# Fitting an antibody to an acyl carrier protein

How can an antibody grip a surface where carboxylates sit beside exposed backbone and small hydrophobic patches? Covering an acidic side chain strips away its water, a cost that hydrogen bonds or opposite charges must repay. This is the problem posed by our target, an acyl carrier protein from Streptomycetaceae.

Target sequence: MTTTRYAHLTHRLVHKFQVDPAVIHPEASLSDLELDSLAVVELTMTLQDDWGISLDNSETPPGTTLSQLLSMAAQAPPLNP

Starting antibody Fv: VH: DVQLQESGPSLVKPSQTLSLTCSVTGDSITRRRWSWIRKFPGNRLEYMGYVSRIGRTYYNPSLKSRISITRDTSKNQYYLDLNSVTTEDTATYYCANLIRGYWGQGTLVTVSA VL: DIVLTQSPATLSVTPGNSVSLSCRASQSVGNNLHWYQQKSHESPRLLIKAASTRLSGIPSRFSGSGSGTDFTLSINSVETEDFGMYFCQQEGWTTSTFGGGTKLEIK

Structure prediction before any mutation:
């Protein structure tokens, strides 16, 4: 949702997950990035730690777009109490 | 242009291992997820599994005890091994990338005594 | 496991008429549903991705709609080249599922 979080997400996708930056855009789904099951778990955990939020992996199916992921993050409860 | 081509035997005996090769041209197999799908007589499609960009594998639970998908990045090929086949494994086998819609032409494998 | 149920199993149509093919999922898949065409002796061809996104080169007479559990592939003004099998497919992280297919045939 936020421009700052989108830039953060893009940076993680490129540098930690080695996704080609040319395929990254807000409407790309997680599957469009050719990520596997474990990579998506790792991505979710990375964002939880980076942003201090709780994301549910069952709510990130392959068709989830990056903009939808950011919207979910904006609504997510805090990770720490 | 990305092209996929299946190769392997067309006849396998029951209890043996069915082994197929998918040769990929026009793309590196390290850039994509690569799957095996089969079509049974009667036009039912079954997803079998995939190998990821980094070599991790994920299998259909119904096949998990019998299936192995491997790859050789130097040859740009990936492979299917299906153990302990029965006549119910007779099908046309396809290699594919489901995300981009790339499919091989398919190869019929008959399991028969 | 997610089951995809396609109906009808066979659909007879006169060229020039329009048809709709149904795919129902046993649980919600969001928009994560794809449509394939397979003609005799050919490999499956991806038509529609993510419920409604037509791939490049697919004729505009094909369209997809729906979300959640109920999905439709529509073909406006069926042409003789459109006869064959149509499959829906849902994509999971570890497995995928195909529907049983609808055979589109000449009336």
């Amino acid at each position: 949702m936020t421009t700052t979080r989108y830039a953060h997400l893009t940076h993680r996708l490129v540098h930690k997950f080695q996704v080609d930056p040319a395929v990254i855009h807000p409407e790309a789904s997680l599957s469009d990035l050719e990520l596997d099951s474990l990579a998506v778990v790792e991505l979710t955990m990375t964002l939880q730690d980076d942003w201090g939020i709780s994301l549910d992996n069952s709510e990130t199916p392959p068709g989830t777009t990056l903009s939808q992921l950011l919207s979910m993050a904006a609504q997510a409860p805090p990770l720490n109490p | 242009d990305v092209q996929l081509q299946e190769s392997g035997p067309s006849l396998v005996k029951p209890s043996q291992t069915l082994s197929l090769t998918c040769s990929v041209t026009g793309d590196s197999i390290t850039r994509r997820r690569w799957s095996w799908i089969r079509k049974f007589p009667g036009n039912r499609l079954e997803y079998m599994g995939y190998v990821s960009r980094i070599g991790r594998t994920y299998y259909n639970p119904s096949l998990k005890s019998r299936i192995s998908i491997t790859r050789d990045t130097s040859k740009n090929q990936y492979y299917l091994d299906l153990n302990s086949v029965t006549t119910e494994d007779t099908a046309t086998y396809y290699c594919a990338n489901l995300i981009r819609g790339y499919w091989g032409q398919g190869t019929l494998v008959t399991v028969s005594a | 496991d997610i089951v995809l149920t396609q109906s009808p199993a066979t659909l007879s149509v006169t060229p020039g008429n329009s048809v709709s093919l149904s795919c129902r999922a046993s649980q919600s898949v969001g928009n994560n549903l794809h449509w394939y065409q397979q003609k005799s002796h050919e490999s499956p061809r991806l038509l529609i991705k993510a419920a409604s996104t037509r791939l490049s080169g697919i004729p505009s007479r094909f369209s997809g709609s729906g979300s959640g559990t109920d999905f439709t592939l529509s073909i406006n003004s069926v042409e003789t080249e459109d006869f064959g099998m149509y499959f829906c497919q849902q994509e999971g992280w570890t497995t995928s599922t195909f529907g049983g297919g609808t055979k589109l045939e000449i009336k």

All structures and outcomes here come from computer prediction, with nothing measured at the bench. Residues are numbered sequentially along each chain, not by an antibody scheme. Each design is made from, and compared with, the parent sequence, meaning the best one so far.

## The heavy loops at the acidic patch

Q: Heavy Ser52 hydrogen-bonds to target Asp36, while heavy Arg56 forms a salt bridge with that aspartate and rests against target Leu38. What follows from editing Ser52 to Thr and Arg56 to Ser?

A: The pair is predicted to weaken binding, so the parent sequence stays. Thr52 still touches the aspartate but makes no hydrogen bond, Ser56 has no lasting contact, and heavy Tyr58 leaves target Ser37. Depriving the carboxylate of polar partners is the likely cost.

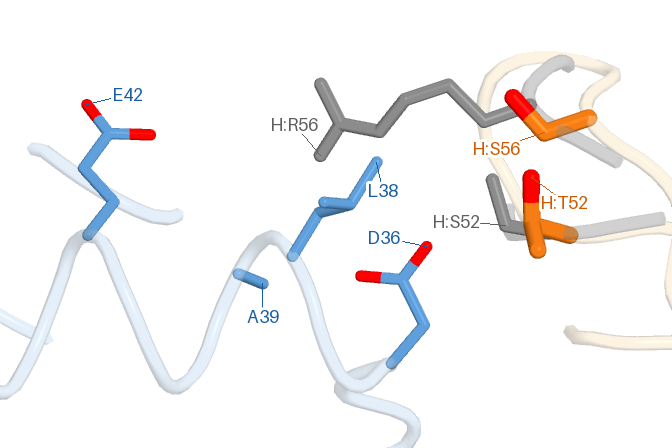
Heavy Arg56 to Ser and Ser52 to Thr near target Asp36 and Leu38, with old side chains gray, new ones orange and target residues blue. Dashes in these pictures mark polar contacts in a single prediction; the text follows the consensus of the predictions, so the two can differ.

Q: Heavy Ile99 lies against target Ser31 and Glu34, and light Gly30 has no steady contact. How does a design with Ile99 to Pro and Gly30 to Asn fare?

A: The modelled interface improves, and both edits are kept. Pro99 touches the same residues, Asn30 makes no steady contact, and light Trp93 now also reaches target Leu35. Proline may hold its loop in a useful shape, though its effect is not isolated.

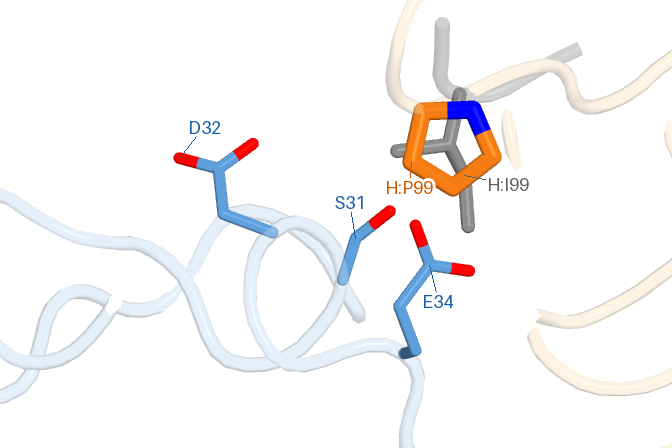
Heavy Ile99 to Pro beside target Ser31, Asp32 and Glu34.

Q: Heavy Arg100 bonds to the backbone of target Asp32 and pairs with target Glu34. Light Asn32 grazes target Pro62 and Gly63. What do Arg100 to Tyr and Asn32 to Asp do?

A: They are predicted to strengthen binding and are carried forward. Tyr100 keeps the backbone hydrogen bond and lies against both acidic residues, while light Asp32 bonds to the backbone of target Gly63. Heavy Arg33 gains a salt bridge to target Glu34 and a hydrogen bond to target Ser31, and heavy Tyr50 bonds to the backbone of target Ser37. Arg33 plausibly takes over the charge pairing while the new ring adds packing.

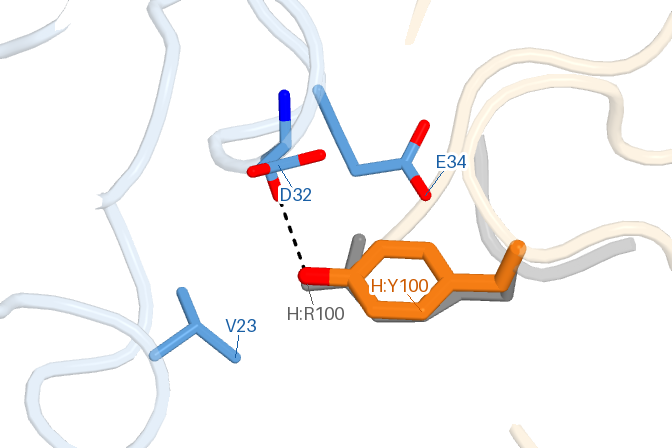
Heavy Arg100 to Tyr with target Val23, Asp32 and Glu34.

## The light loops and their heavy-chain neighbours

Q: Heavy Ile54 and light Val29 have no steady target contact, and light Thr94 just brushes target Ser37. What comes of Ile54 to Lys, Val29 to Ser and Thr94 to Glu?

A: This is a predicted gain, and all three join the parent sequence. Glu94 touches and hydrogen-bonds to target Ser37, Lys54 skims target Gln18, and Ser29 stays out of contact. Light Asn31 also gains hydrogen bonds to target Gly63 and Gln68. Glutamate's longer reach probably suits the serine, but the credit cannot be divided.

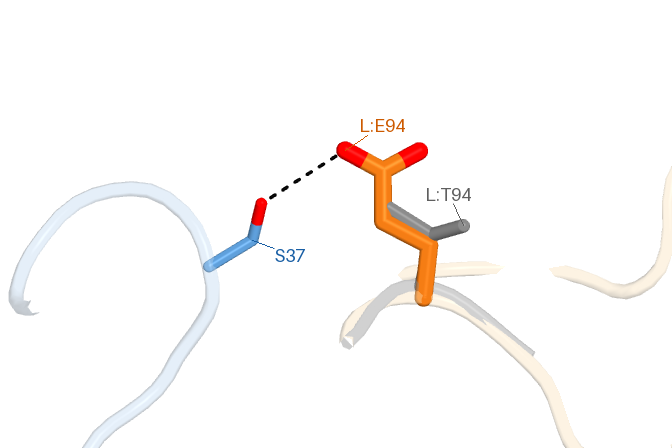
Light Thr94 to Glu next to target Ser37.

Q: Heavy Asn97 hydrogen-bonds to target Glu34, and light Gly92 lightly meets target Pro62. What is the effect of Asn97 to Gly with Gly92 to Phe?

A: It is a large predicted loss, and the antibody can no longer be placed reliably on the target. Glycine cannot supply the amide's hydrogen bond, and phenylalanine may crowd the light loop. Either could be responsible.

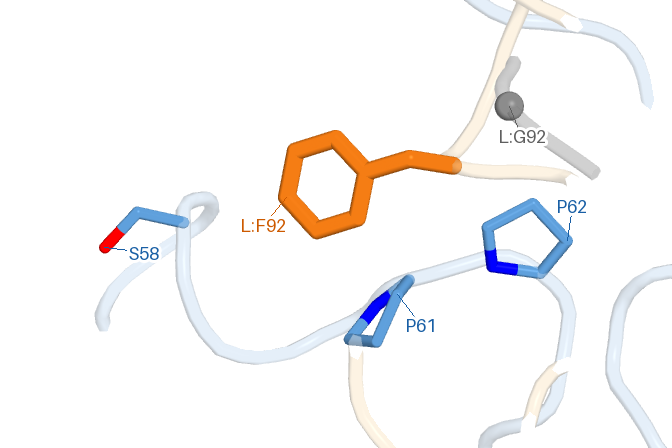
Light Gly92 to Phe, laid onto the parent sequence's pose, near target Pro61 and Pro62.

Q: Heavy Tyr100 lies against target Asp32 and Glu34. Light Trp93 nestles among target Leu30, Leu35, Asp36, Ser37, Val40, Pro61 and Pro62, and bonds to the backbone of target Thr60. What happens with Tyr100 to Leu and Trp93 to Phe?

A: The modelled interface deteriorates sharply. Leu100 only grazes target Glu34, and Phe93 loses target Leu35, Asp36 and the backbone bond. Heavy Tyr50 and Tyr58 shed contacts too. Both replacements probably fill their sites less well, and phenylalanine lacks the indole NH donor.

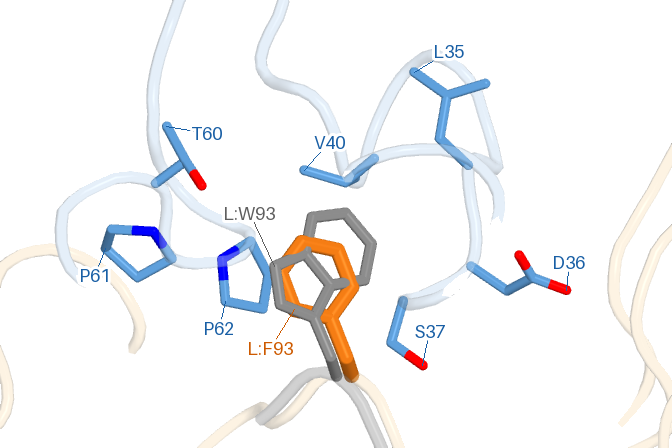
Light Trp93 to Phe among target Leu35, Val40, Thr60, Pro61 and Pro62.

## The hydrogen-bond network across both chains

Q: Heavy Arg31 makes glancing contact with target Glu34, and heavy Ser52 sits against target Asp36 and bonds to it. How do Arg31 to Lys and Ser52 to Asn compare?

A: They are expected to hurt considerably. Lys31 remains peripheral, while Asn52 keeps the hydrogen bond but loses the packing. Heavy Tyr50 and Tyr58 lose their bonds to the target backbone. As with threonine earlier, a side chain larger than serine may fit poorly here.

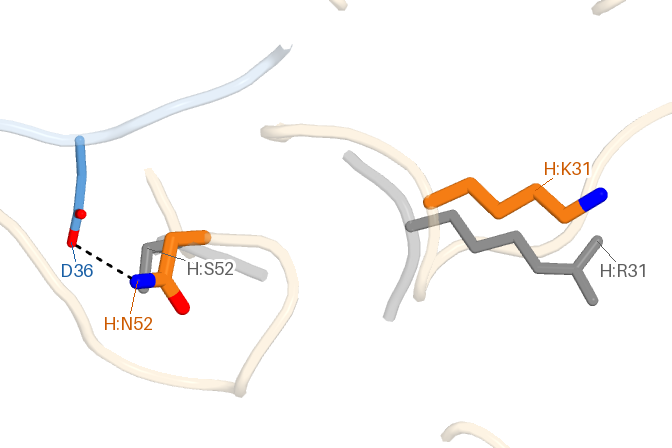
Heavy Ser52 to Asn and Arg31 to Lys, shown with target Asp36.

Q: Heavy Arg33 pairs with target Glu34 and hydrogen-bonds to target Ser31 and Leu35. Light Asp32 contacts target Pro61 and Gly63. What results from Arg33 to Asp and light Asp32 to Leu?

A: The design is predicted to impair binding severely, and no dependable complex emerges. Aspartate would put negative charge beside the target's glutamate, and the leucine side chain cannot hydrogen-bond to the target backbone. Both are plausible causes.

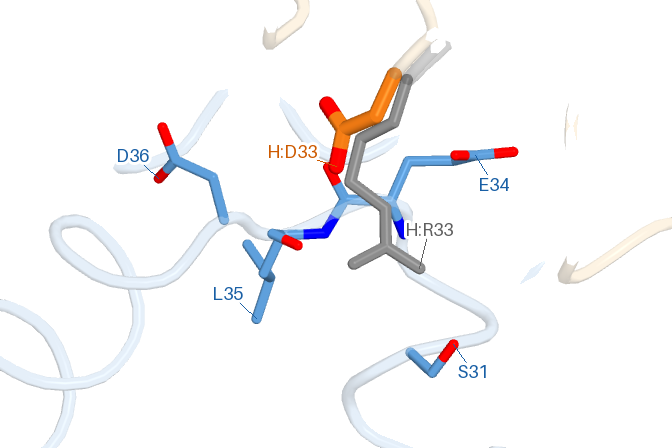
Heavy Arg33 to Asp, overlaid on the parent sequence's pose, with target Ser31, Glu34 and Leu35.

Q: Heavy Asn97 bonds to target Glu34, light Asn31 bonds to target Gly63 and Gln68, and light Gly92 skims target Pro62. What about Asn97 to Thr, Asn31 to Asp and Gly92 to Ser?

A: The predicted loss is large, and the binding arrangement is uncertain. Threonine may not reach the glutamate, and aspartate lacks asparagine's donor group. Heavy Asn97 and light Gly92 again change together, so their roles remain entangled.

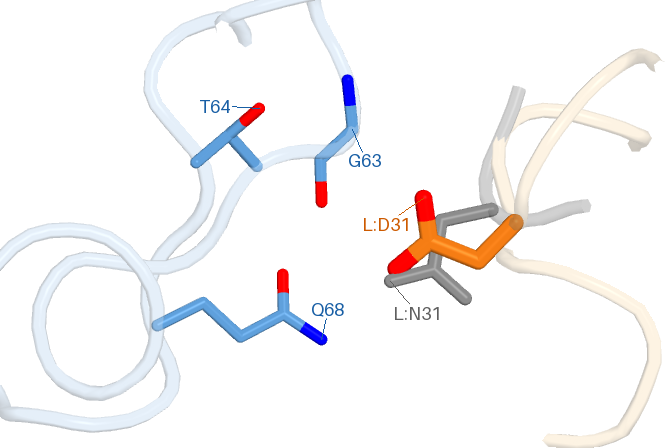
Light Asn31 to Asp, placed in the parent sequence's pose, near target Gly63, Thr64 and Gln68.

## Heavy CDR3 and the surrounding loops

Q: Heavy Pro99 rests on target Ser31 and Glu34, and light Glu94 bonds to target Ser37. Where do Pro99 to Ser and Glu94 to Thr lead?

A: They are predicted to weaken binding greatly. Ser99 gains a hydrogen bond to target Glu34 but leaves target Ser31, and Thr94 scarcely reaches target Ser37. Heavy Tyr50, heavy Tyr58 and light Asn31 also lose hydrogen bonds. The new bond apparently cannot offset this wider loosening.

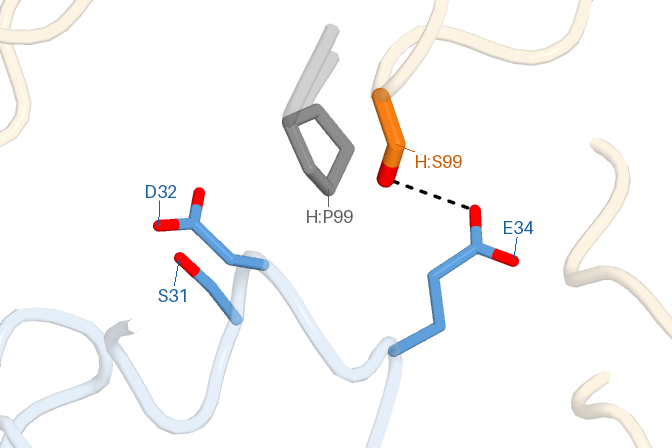
Heavy Pro99 to Ser beside target Ser31, Asp32 and Glu34.

Q: Heavy Pro99 meets target Ser31 and Glu34, while light Trp93 covers the patch around target Val40 and Pro61. What do Pro99 to Asn and Trp93 to Phe bring?

A: They bring a steep predicted loss, with no trustworthy structure to inspect. Both designs containing Phe93 fare badly, which suggests that the indole matters, although each carries another edit.

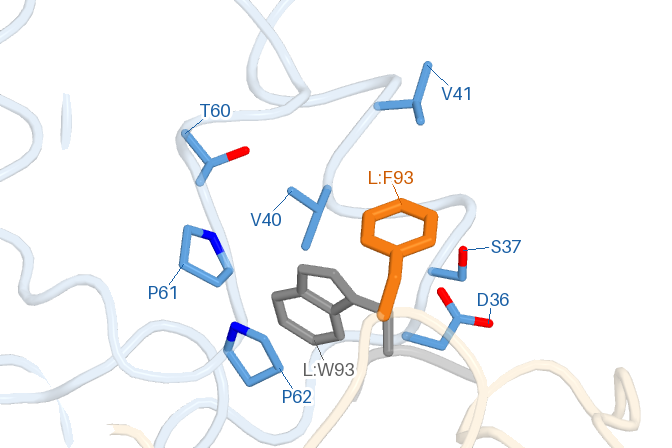
Light Trp93 to Phe, superimposed on the parent sequence's pose, with target Val40, Thr60, Pro61 and Pro62.

Q: Heavy Arg33 and Tyr100 both contact target Glu34 and bond to the nearby target backbone. How does the interface respond to Arg33 to Leu and Tyr100 to Asn?

A: The edits are expected to hurt badly, and the antibody's position is unresolved. Leucine offers no charge or side-chain donors, and asparagine has no ring, so the glutamate probably loses both pairing and cover.

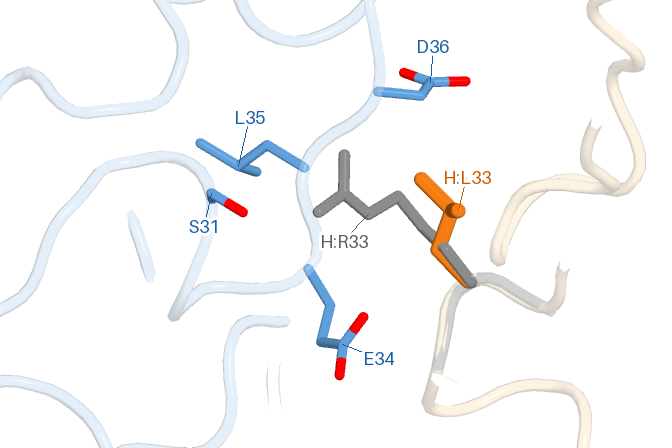
Heavy Arg33 to Leu, laid onto the parent sequence's pose, near target Ser31, Glu34 and Leu35.

Q: Heavy Arg31 grazes target Glu34. Heavy Arg53 leans on that glutamate and bonds to the backbone of target Phe17 and Gln18. What follows from Arg31 to Lys and Arg53 to Tyr?

A: This pair is predicted to impair binding strongly and gives no reliable pose. Tyrosine probably cannot copy arginine's flexible reach to backbone carbonyls. Lys31 also appears in an earlier large loss, however, so it cannot be assumed harmless.

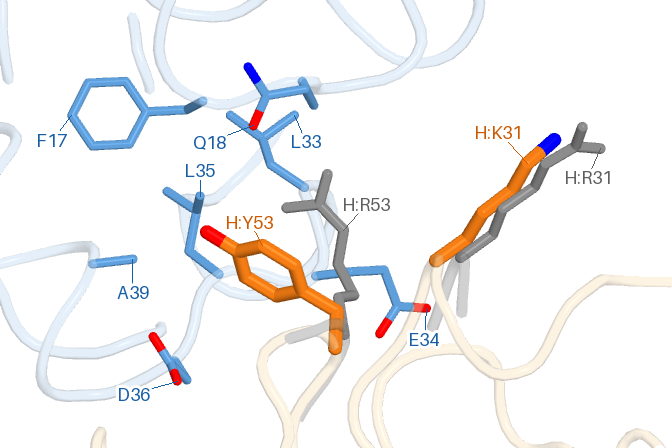
Heavy Arg53 to Tyr and Arg31 to Lys, set in the parent sequence's pose, with target Phe17, Gln18 and Glu34.

Q: Heavy Thr57 has no steady contact, while heavy Pro99 and Tyr100 together cover target Ser31, Asp32 and Glu34. What happens with Thr57 to Leu, Pro99 to Ile and Tyr100 to Arg?

A: A large predicted loss results, without a convincing placement. Two edits undo parts of earlier gains, which may contribute. Yet the starting antibody docks with Ile99 and Arg100, so contacts alone do not explain the size of the drop.

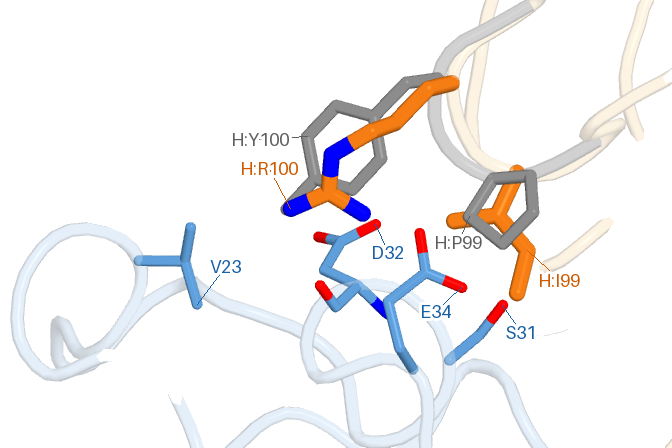
Heavy Pro99 to Ile and Tyr100 to Arg, overlaid on the parent sequence's pose, near target Ser31, Asp32 and Glu34.

## The rim around the target's carboxylates

Q: Heavy Ser52 bonds to target Asp36, and heavy Tyr100 rests against target Asp32 and Glu34. How does a design with Ser52 to Asp and Tyr100 to Leu fare?

A: It is predicted to weaken binding substantially, leaving the contacts uncertain. Asp52 would face another carboxylate and probably repel it, while Leu100 again removes the aromatic surface.

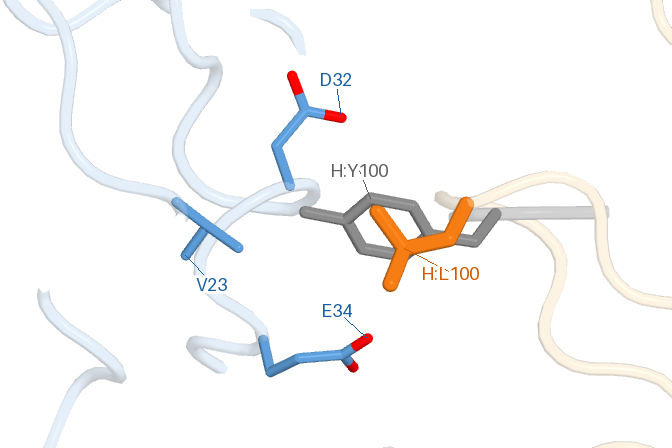
Heavy Tyr100 to Leu with target Val23, Asp32 and Glu34.

Q: Heavy Arg32 forms a salt bridge with target Glu34. Heavy Tyr50 touches target Asp36 and bonds to the backbone of target Ser37. What is the effect of Arg32 to Lys and Tyr50 to Asp?

A: They are expected to hurt greatly, and no well-defined complex is found. Lysine keeps the charge but changes the bonding geometry, while aspartate replaces a ring with negative charge near the target's acid. Repulsion is a reasonable, unproven explanation.

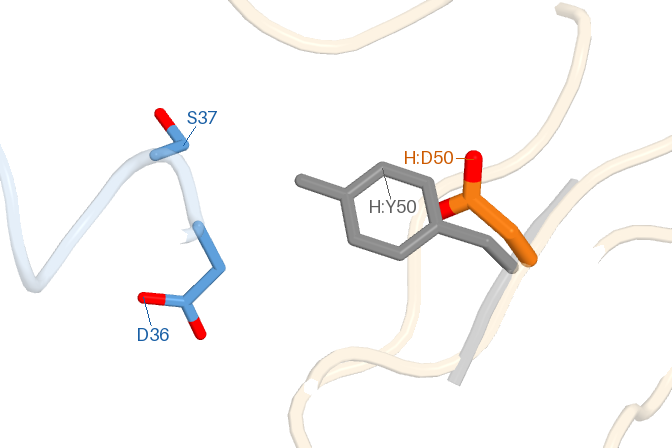
Heavy Tyr50 to Asp, placed in the parent sequence's pose, beside target Asp36 and Ser37.

## The whole interface

The best design comes from the fourth set of edits. It carries heavy Ile54 to Lys, Ile99 to Pro and Arg100 to Tyr, with light Val29 to Ser, Gly30 to Asn, Asn32 to Asp and Thr94 to Glu. Its interface is modelled with confidence and represents a large predicted gain over the start.

Final sequence: VH: DVQLQESGPSLVKPSQTLSLTCSVTGDSITRRRWSWIRKFPGNRLEYMGYVSRKGRTYYNPSLKSRISITRDTSKNQYYLDLNSVTTEDTATYYCANLPYGYWGQGTLVTVSA VL: DIVLTQSPATLSVTPGNSVSLSCRASQSSNNDLHWYQQKSHESPRLLIKAASTRLSGIPSRFSGSGSGTDFTLSINSVETEDFGMYFCQQEGWETSTFGGGTKLEIK

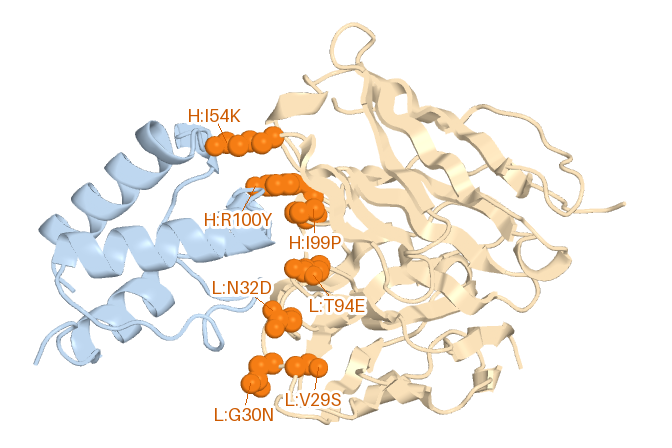
The final complex, with the target pale blue, the antibody pale orange and side chains that differ from the start as orange spheres.

The predictions favor surrounding the target's acids with positive charges, hydrogen-bond donors and aromatic rings. Target Glu34 is served by heavy Arg32, Arg33 and Asn97, with packing from heavy Arg53, Pro99 and Tyr100. Target Asp36 is suited by a small hydroxyl at heavy Ser52, a cation at heavy Arg56 and the rings of heavy Tyr50 and Tyr58. Light Lys49 pairs with target Asp32.

On the neighbouring hydrophobic patch, the predictions favor light Trp93, a large ring that also donates a hydrogen bond. Polar light Asn31, Asp32 and Glu94 engage target Gly63, Gln68 and Ser37, so acidic side chains do have a place at the edge.

The predictions disfavor acids facing the target's carboxylates, smaller replacements for the interface aromatics, extra bulk at heavy Ser52 or light Gly92, and loss of heavy Pro99 or the central donors. Because every design combines edits, each of these single-position preferences remains an inference.